User: A tyrosine stands out in the helical site of this target, a DUF4296 domain-containing protein from Cytophagales, where a 66-residue minibinder lays its second helix across the ring.

Target: MRLIHPVNGRLERAMTMRTFLIIGLILFGCASKEAVPAGILTSEEMVEMYSEMYLAEEKVNRMGLPRDSAVKVFKIIERKVFEKTKVSDTVFRQSIHYYMDRPLEMEQIYTAVVDSLNLREQRTTVKSVKE

Starting binder: DEEEEEEFEEFVEELLEVFSELLGEDFSPREREVFKRLMRIMYRREGLEAVKKFGERMLAAAAARQ

Predicted structure:
Amino acid sequence: MRLIHPVNGRLERAMTMRTFLIIGLILFGCASKEAVPAGILTSEEMVEMYSEMYLAEEKVNRMGLPRDSAVKVFKIIERKVFEKTKVSDTVFRQSIHYYMDRPLEMEQIYTAVVDSLNLREQRTTVKSVKE
Amino acid sequence: DEEEEEEFEEFVEELLEVFSELLGEDFSPREREVFKRLMRIMYRREGLEAVKKFGERMLAAAAARQ
Repeated sequence: MRLIHPVNGRLERAMTMRTFLIIGLILFGCASKEAVPAGILTSEEMVEMYSEMYLAEEKVNRMGLPRDSAVKVFKIIERKVFEKTKVSDTVFRQSIHYYMDRPLEMEQIYTAVVDSLNLREQRTTVKSVKE
Repeated sequence: DEEEEEEFEEFVEELLEVFSELLGEDFSPREREVFKRLMRIMYRREGLEAVKKFGERMLAAAAARQ
């Protein structure tokens, strides 16, 4: 009889149960927005701001400008992003500081930006394949 | 200046390598590019010290999940 060490809650089945628990917690956690302090962007607004800045930088990088010229163009495009999103420089800076103290939330913002860009690229690729 | 910008780029590359080892995953080219550009936005607005502190906090949070 070699049944001796059922290793008290050995985690092999717990890996599967843990997956169910994690999924359940995520679903419960999505129900309500967390209030952010006044003057701080929500996670969704941060995703929009980072996405707009990403596209602006990509556009300038494609121009192949010397560094001094690229800096000037970045400043102009950055101002246009603030105008488009109706977010002030001060609010964006304060929001960066806020999320820098909350790395798990910033990681969620990062993931959402990646997902948005992947979906856009996937849709563009499908359209380009069609004649 | 150029010396500081090189330090920023080296820090971000090192940060990505440490994350990859810590999490046991390879990041896709898109994931790397987005991360680098988000860190560059922080660098422009808050400076190199802020980027380093945030990178260290991200590593600490990831390590705690291990």

That ring is the target's Tyr110. What surrounds it?

Model: Target residues Tyr50, Tyr54, Val114 and Met106 lie nearby, and the site extends to Phe92, Ile96 and Met100, with charged residues around it. Every structure and binding change here is computed, not observed. Each round makes substitutions in the baseline, the best binder so far.

User: Binder Ala50, in helix 3, grazes target Met100. How would A50L change the interaction?

Model: It likely wouldn't, by the prediction. Leucine rests on target His97 and Met100, but binder Glu46 loses its packing on His97, so the effects may cancel.

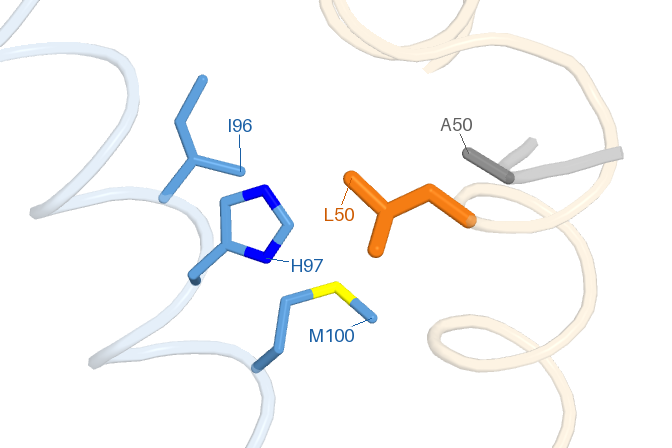
A50L near target Ile96, His97 and Met100, with the old side chain gray, the new one orange and target residues blue. Here and below, any dashes link polar atoms that lie close in one sampled model; the text follows the consensus of the predictions, so the two can differ.

User: In helix 2, binder Arg30 contacts target Leu117 and pairs with Glu121, while binder Glu33 lies on target Tyr54, near Glu58. What happens if we go with R30N and E33W?

Model: Predicted binding gets weaker. The complex cannot be placed reliably, so there are no contacts to explain it, and neither substitution can be blamed alone.

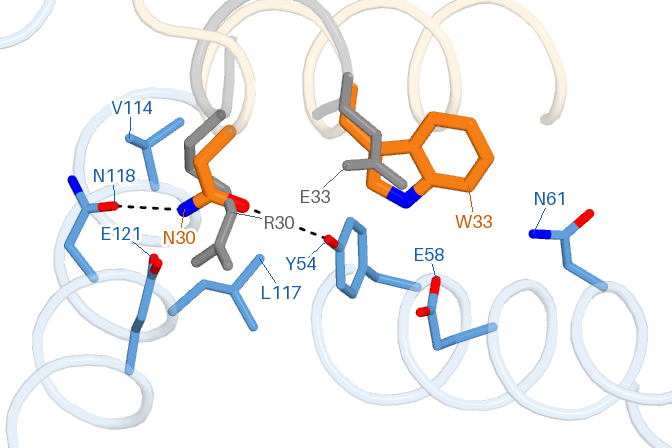
R30N and E33W with target Tyr54, Glu58, Leu117 and Glu121.

User: Binder Arg45, in helix 2, forms salt bridges to target Glu78 and Asp89 and lies against Phe82, Phe92 and Ile96, close to Arg93. What does R45F do to affinity?

Model: It raises predicted affinity greatly. Phenylalanine packs against target Phe82, Phe92, Arg93 and Ile96, with a backbone hydrogen bond to Arg93. This largely hydrophobic patch probably prefers a nonpolar group to a positive charge beside Arg93, even at the cost of salt bridges. R45F joins the baseline.

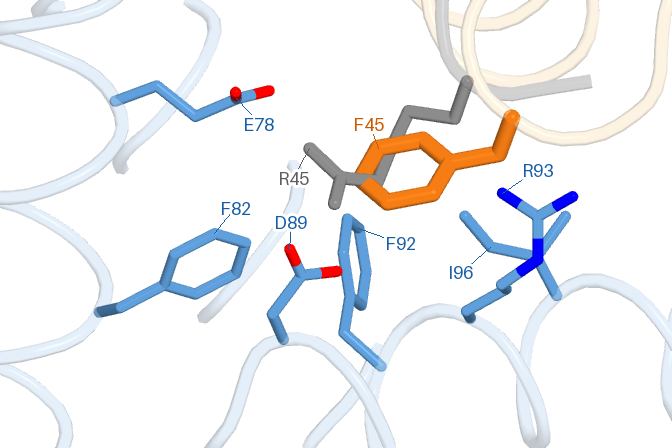
R45F among target Phe82, Phe92, Arg93 and Ile96.

User: Binder Arg37, in helix 2, hydrogen-bonds to the backbone of target Tyr54 and lies along Glu57 and Glu58. Is R37E stronger, weaker or unchanged?

Model: Weaker, as modelled. Glutamate still touches target Tyr54 and Glu57, but repulsion from Glu57 is the likely cost.

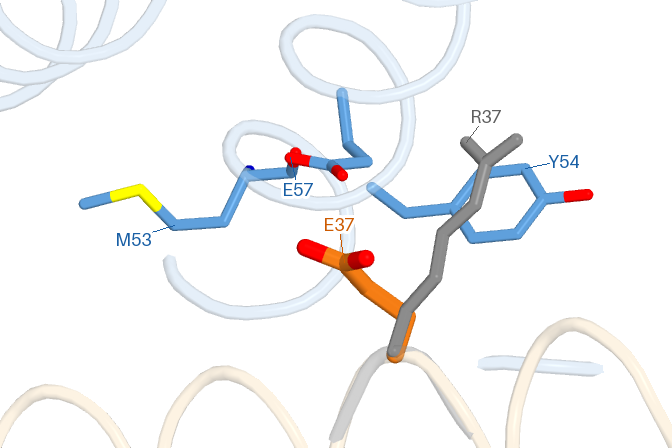
R37E by target Tyr54 and Glu57, with the old binder laid onto the new pose.

User: Binder Ala61, in helix 3, just brushes target Leu104. Does A61F give the target a stronger partner?

Model: No, a weaker one is predicted. The ring packs on Leu104, which doesn't explain the loss; it may be too bulky here.

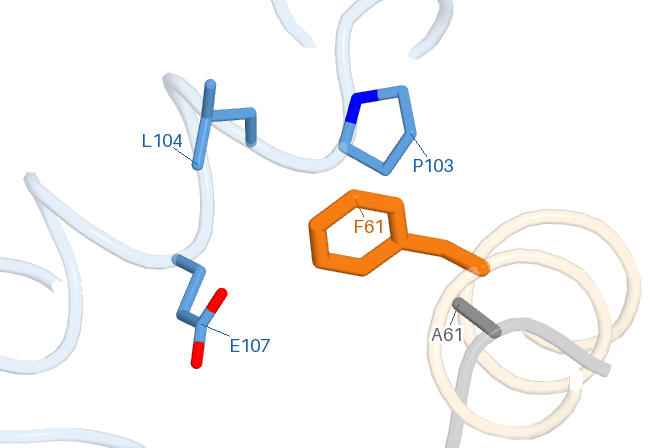
A61F beside target Pro103, Leu104 and Glu107.

User: Binder Arg37 still lies along target Tyr54, Glu57 and Glu58. What happens when the binder carries R37G?

Model: Predicted binding stays level. Glycine hardly reaches Tyr54, and neighboring contacts are both gained and lost. The long arginine appears dispensable.

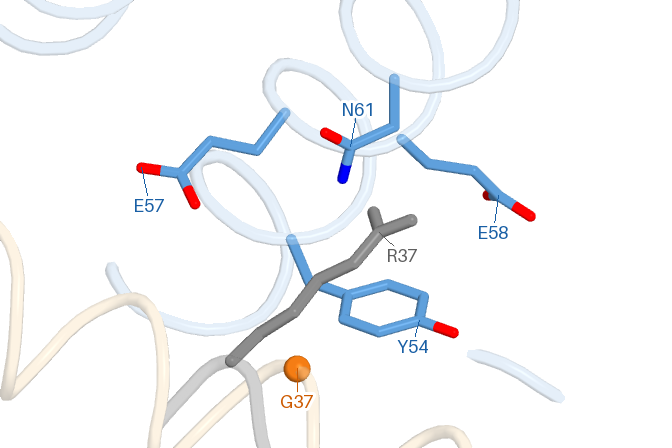
R37G near target Tyr54, Glu57 and Glu58.

User: In helix 2, binder Leu38 rests on target Tyr50 and Tyr110, and binder Glu46 on target His97 and Met100. How would L38I with E46H change the interaction?

Model: They are predicted to strengthen it. Isoleucine keeps both tyrosines and adds target Met106. Histidine packs on target Arg93, Ile96, His97 and Met100 and hydrogen-bonds to Arg93's backbone. Fuller packing may be responsible, though the credit can't be divided. Both carry forward.

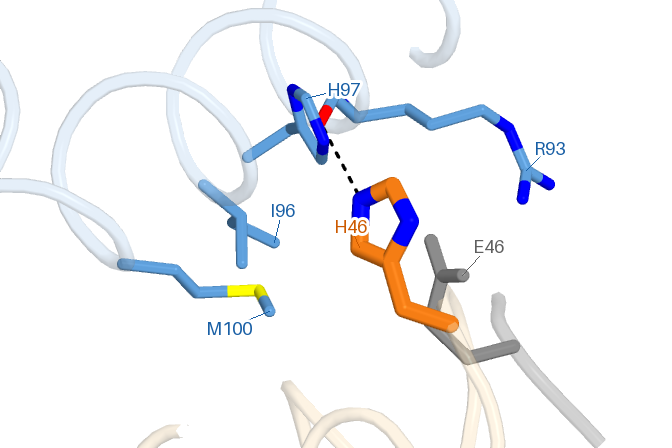
E46H with target Arg93, Ile96, His97 and Met100.

User: Binder Phe54, in helix 3, covers target Met100, Pro103 and Met106. What happens if we go with F54N?

Model: Predicted binding is roughly unchanged. Asparagine keeps only Met100, but binder Arg57 and Ala61 pick up Pro103 and binder Met58 reaches Met106, perhaps compensating.

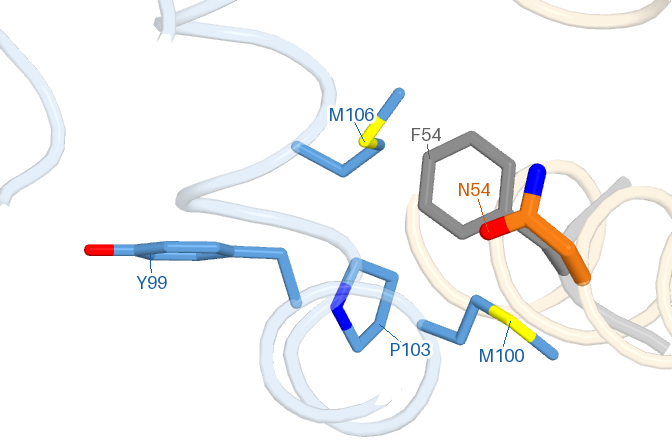
F54N near target Met100, Pro103 and Met106.

User: Binder Glu31, in helix 2, touches target Val114 and makes a backbone hydrogen bond to Tyr110. Binder Arg37 now forms salt bridges with target Glu57 and Glu58. What do E31D and R37A do to affinity?

Model: Computed affinity holds steady. Aspartate keeps the hydrogen bond but loses Val114, and alanine touches only target Tyr54. Those salt bridges seem to offer little net benefit, though the pairing could mask opposing effects.

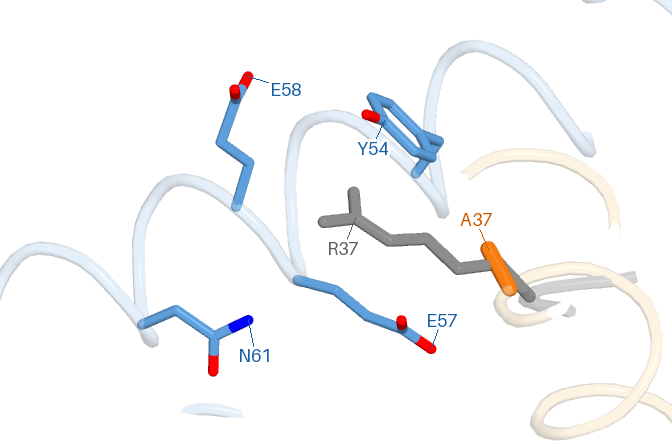
R37A near target Tyr54, Glu57 and Glu58.

User: Binder Arg37 retains its contacts with target Tyr54, Glu57 and Glu58. Sort R37S: stronger, weaker or no change?

Model: A stronger binder, in the prediction. Serine packs on Tyr54 and hydrogen-bonds to Glu57, while binder Met58 and Ala61 gain target Pro103. A compact hydroxyl may suit Glu57, offering a bond that glycine and alanine cannot, without glutamate's repulsion or arginine's flexibility. R37S enters the baseline.

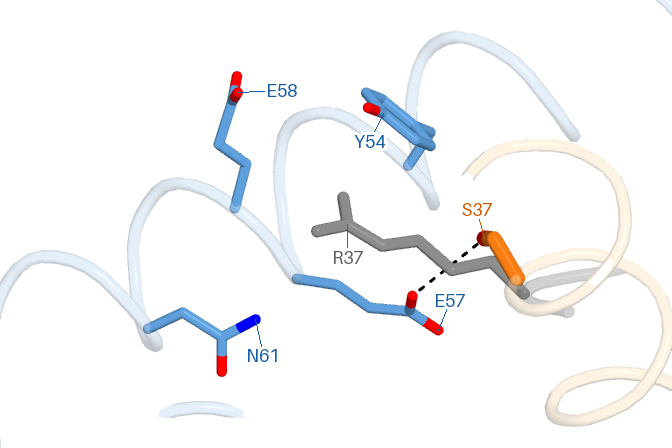
R37S beside target Tyr54 and Glu57.

User: Binder Val34, in helix 2, nestles among target Tyr54, Tyr110, Val113 and Val114. Does V34I make a stronger partner?

Model: No, an equivalent one as computed. Isoleucine adds target Leu117, while binder Arg30 and Glu33 lose contacts with Tyr54. Valine probably fills this space adequately.

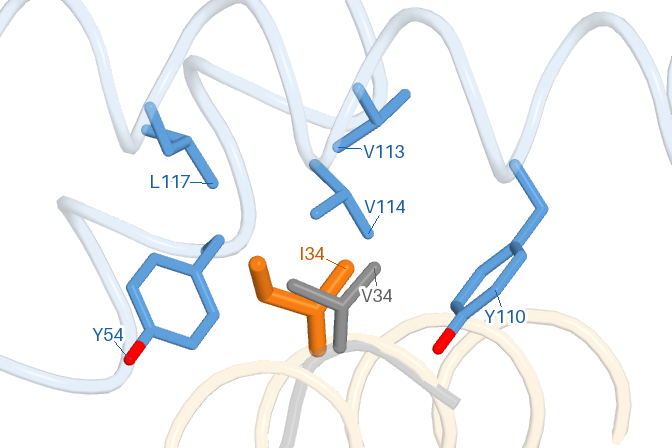
V34I among target Tyr54, Tyr110, Val113, Val114 and Leu117.

User: Binder Phe54 now sits on target Met100 and Met106. What happens when the binder carries F54L?

Model: Binding is expected to stay level. Leucine keeps both methionines, again suggesting that a ring is unnecessary.

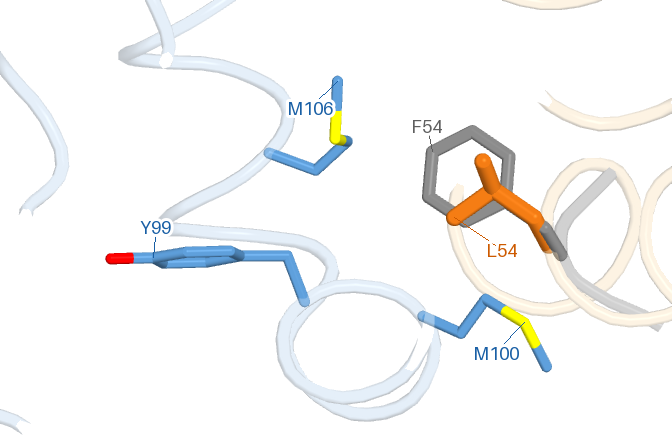
F54L by target Met100 and Met106, with the old binder laid onto the new pose.

User: Binder Glu2, in helix 1, has no stable target contact. Binder Arg30 hydrogen-bonds to target Tyr54 and Asn118, touches Leu117 and pairs with Glu121. How would E2L with R30F change the interaction?

Model: The prediction shows no real change. Leucine skims target Arg67, and phenylalanine lies on target Tyr54, Val114, Leu117 and Asn118, plausibly trading polar bonds for comparable packing.

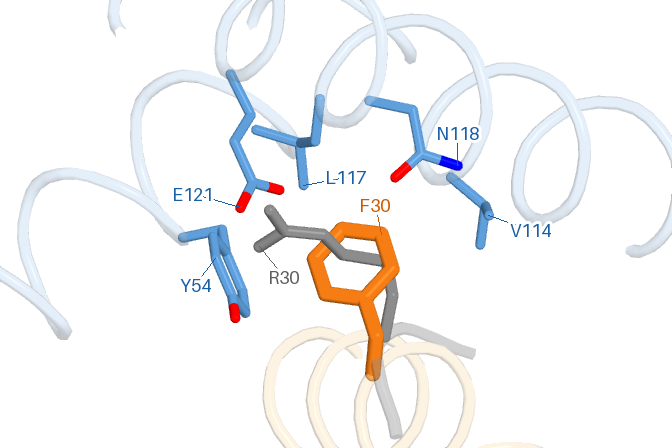
R30F with target Tyr54, Val114, Leu117 and Asn118.

User: Binder Glu33 leans on target Tyr54. What happens if we go with E33F?

Model: Predicted binding stays about the same. The ring also reaches only Tyr54, so it probably buries little extra surface.

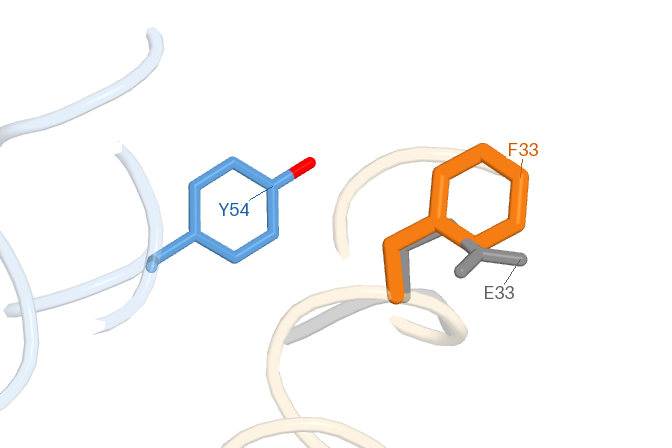
E33F beside target Tyr54.

User: Binder Ala61 now rests on target Pro103. What does A61T do to affinity?

Model: Nothing meaningful, as modelled. Threonine adds target Leu104, so this spot apparently tolerates modest growth without rewarding it.

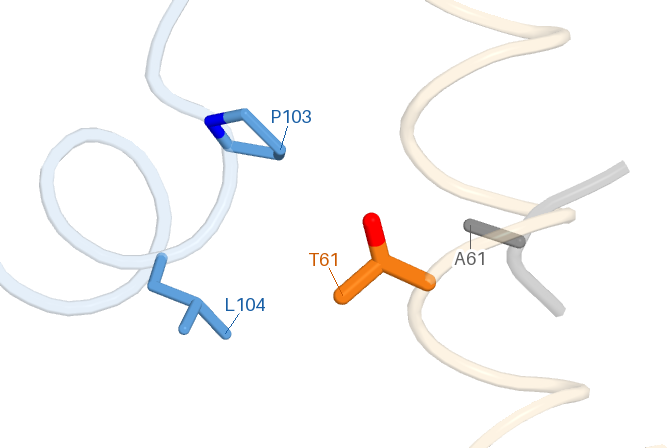
A61T against target Pro103 and Leu104.

User: Binder Glu5, in helix 1, pairs with target Arg67, and binder Phe45 packs on target Phe92, Arg93 and Ile96. Is E5D with F45M stronger, weaker or unchanged?

Model: No change is predicted. The shorter aspartate scarcely reaches Arg67, while methionine preserves phenylalanine's contacts. Nonpolar bulk may matter more there than aromaticity, although neither substitution is isolated.

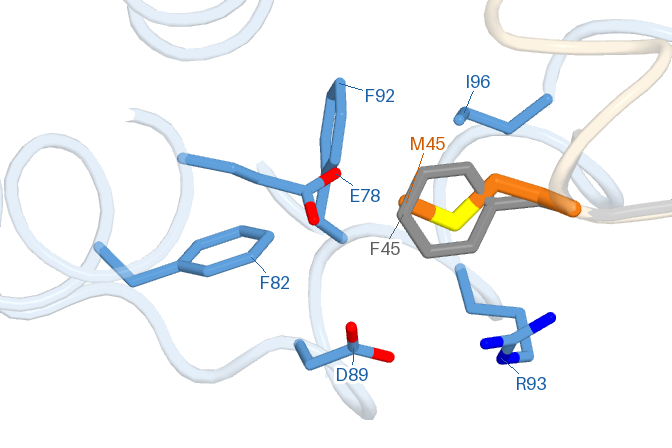
F45M near target Phe92, Arg93 and Ile96.

User: Which design comes out best?

Model: The one carrying R37S, L38I, R45F and E46H. It is predicted to bind far better than the start, with a confidently modelled interface.

Final binder: DEEEEEEFEEFVEELLEVFSELLGEDFSPREREVFKSIMRIMYRFHGLEAVKKFGERMLAAAAARQ

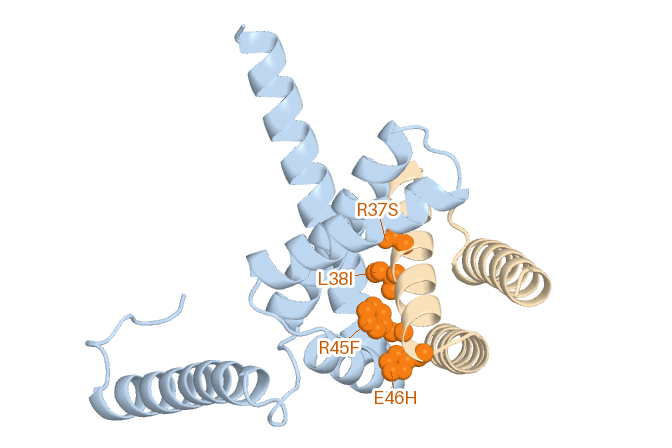
The final complex, with the target pale blue, the binder pale orange and side chains differing from the start as orange spheres.

User: What does this target want from a binder?

Model: The predictions favor an interface carried by helix 2. Binder position 45 wants a large nonpolar side chain against target Phe92 and Ile96. Position 37 does best with serine, bonded to target Glu57. Isoleucine at 38 and histidine at 46 are favored as a pair, and valine or isoleucine at 34 suits the space by target Tyr110. Binder Ile41 and Met42 supply further packing, though they go untested, while position 54 is tolerant.

The predictions argue against arginine at 45, glutamate at 37, phenylalanine at 61, and asparagine at 30 combined with tryptophan at 33. Extra contacts around the edges alone bring no predicted gain.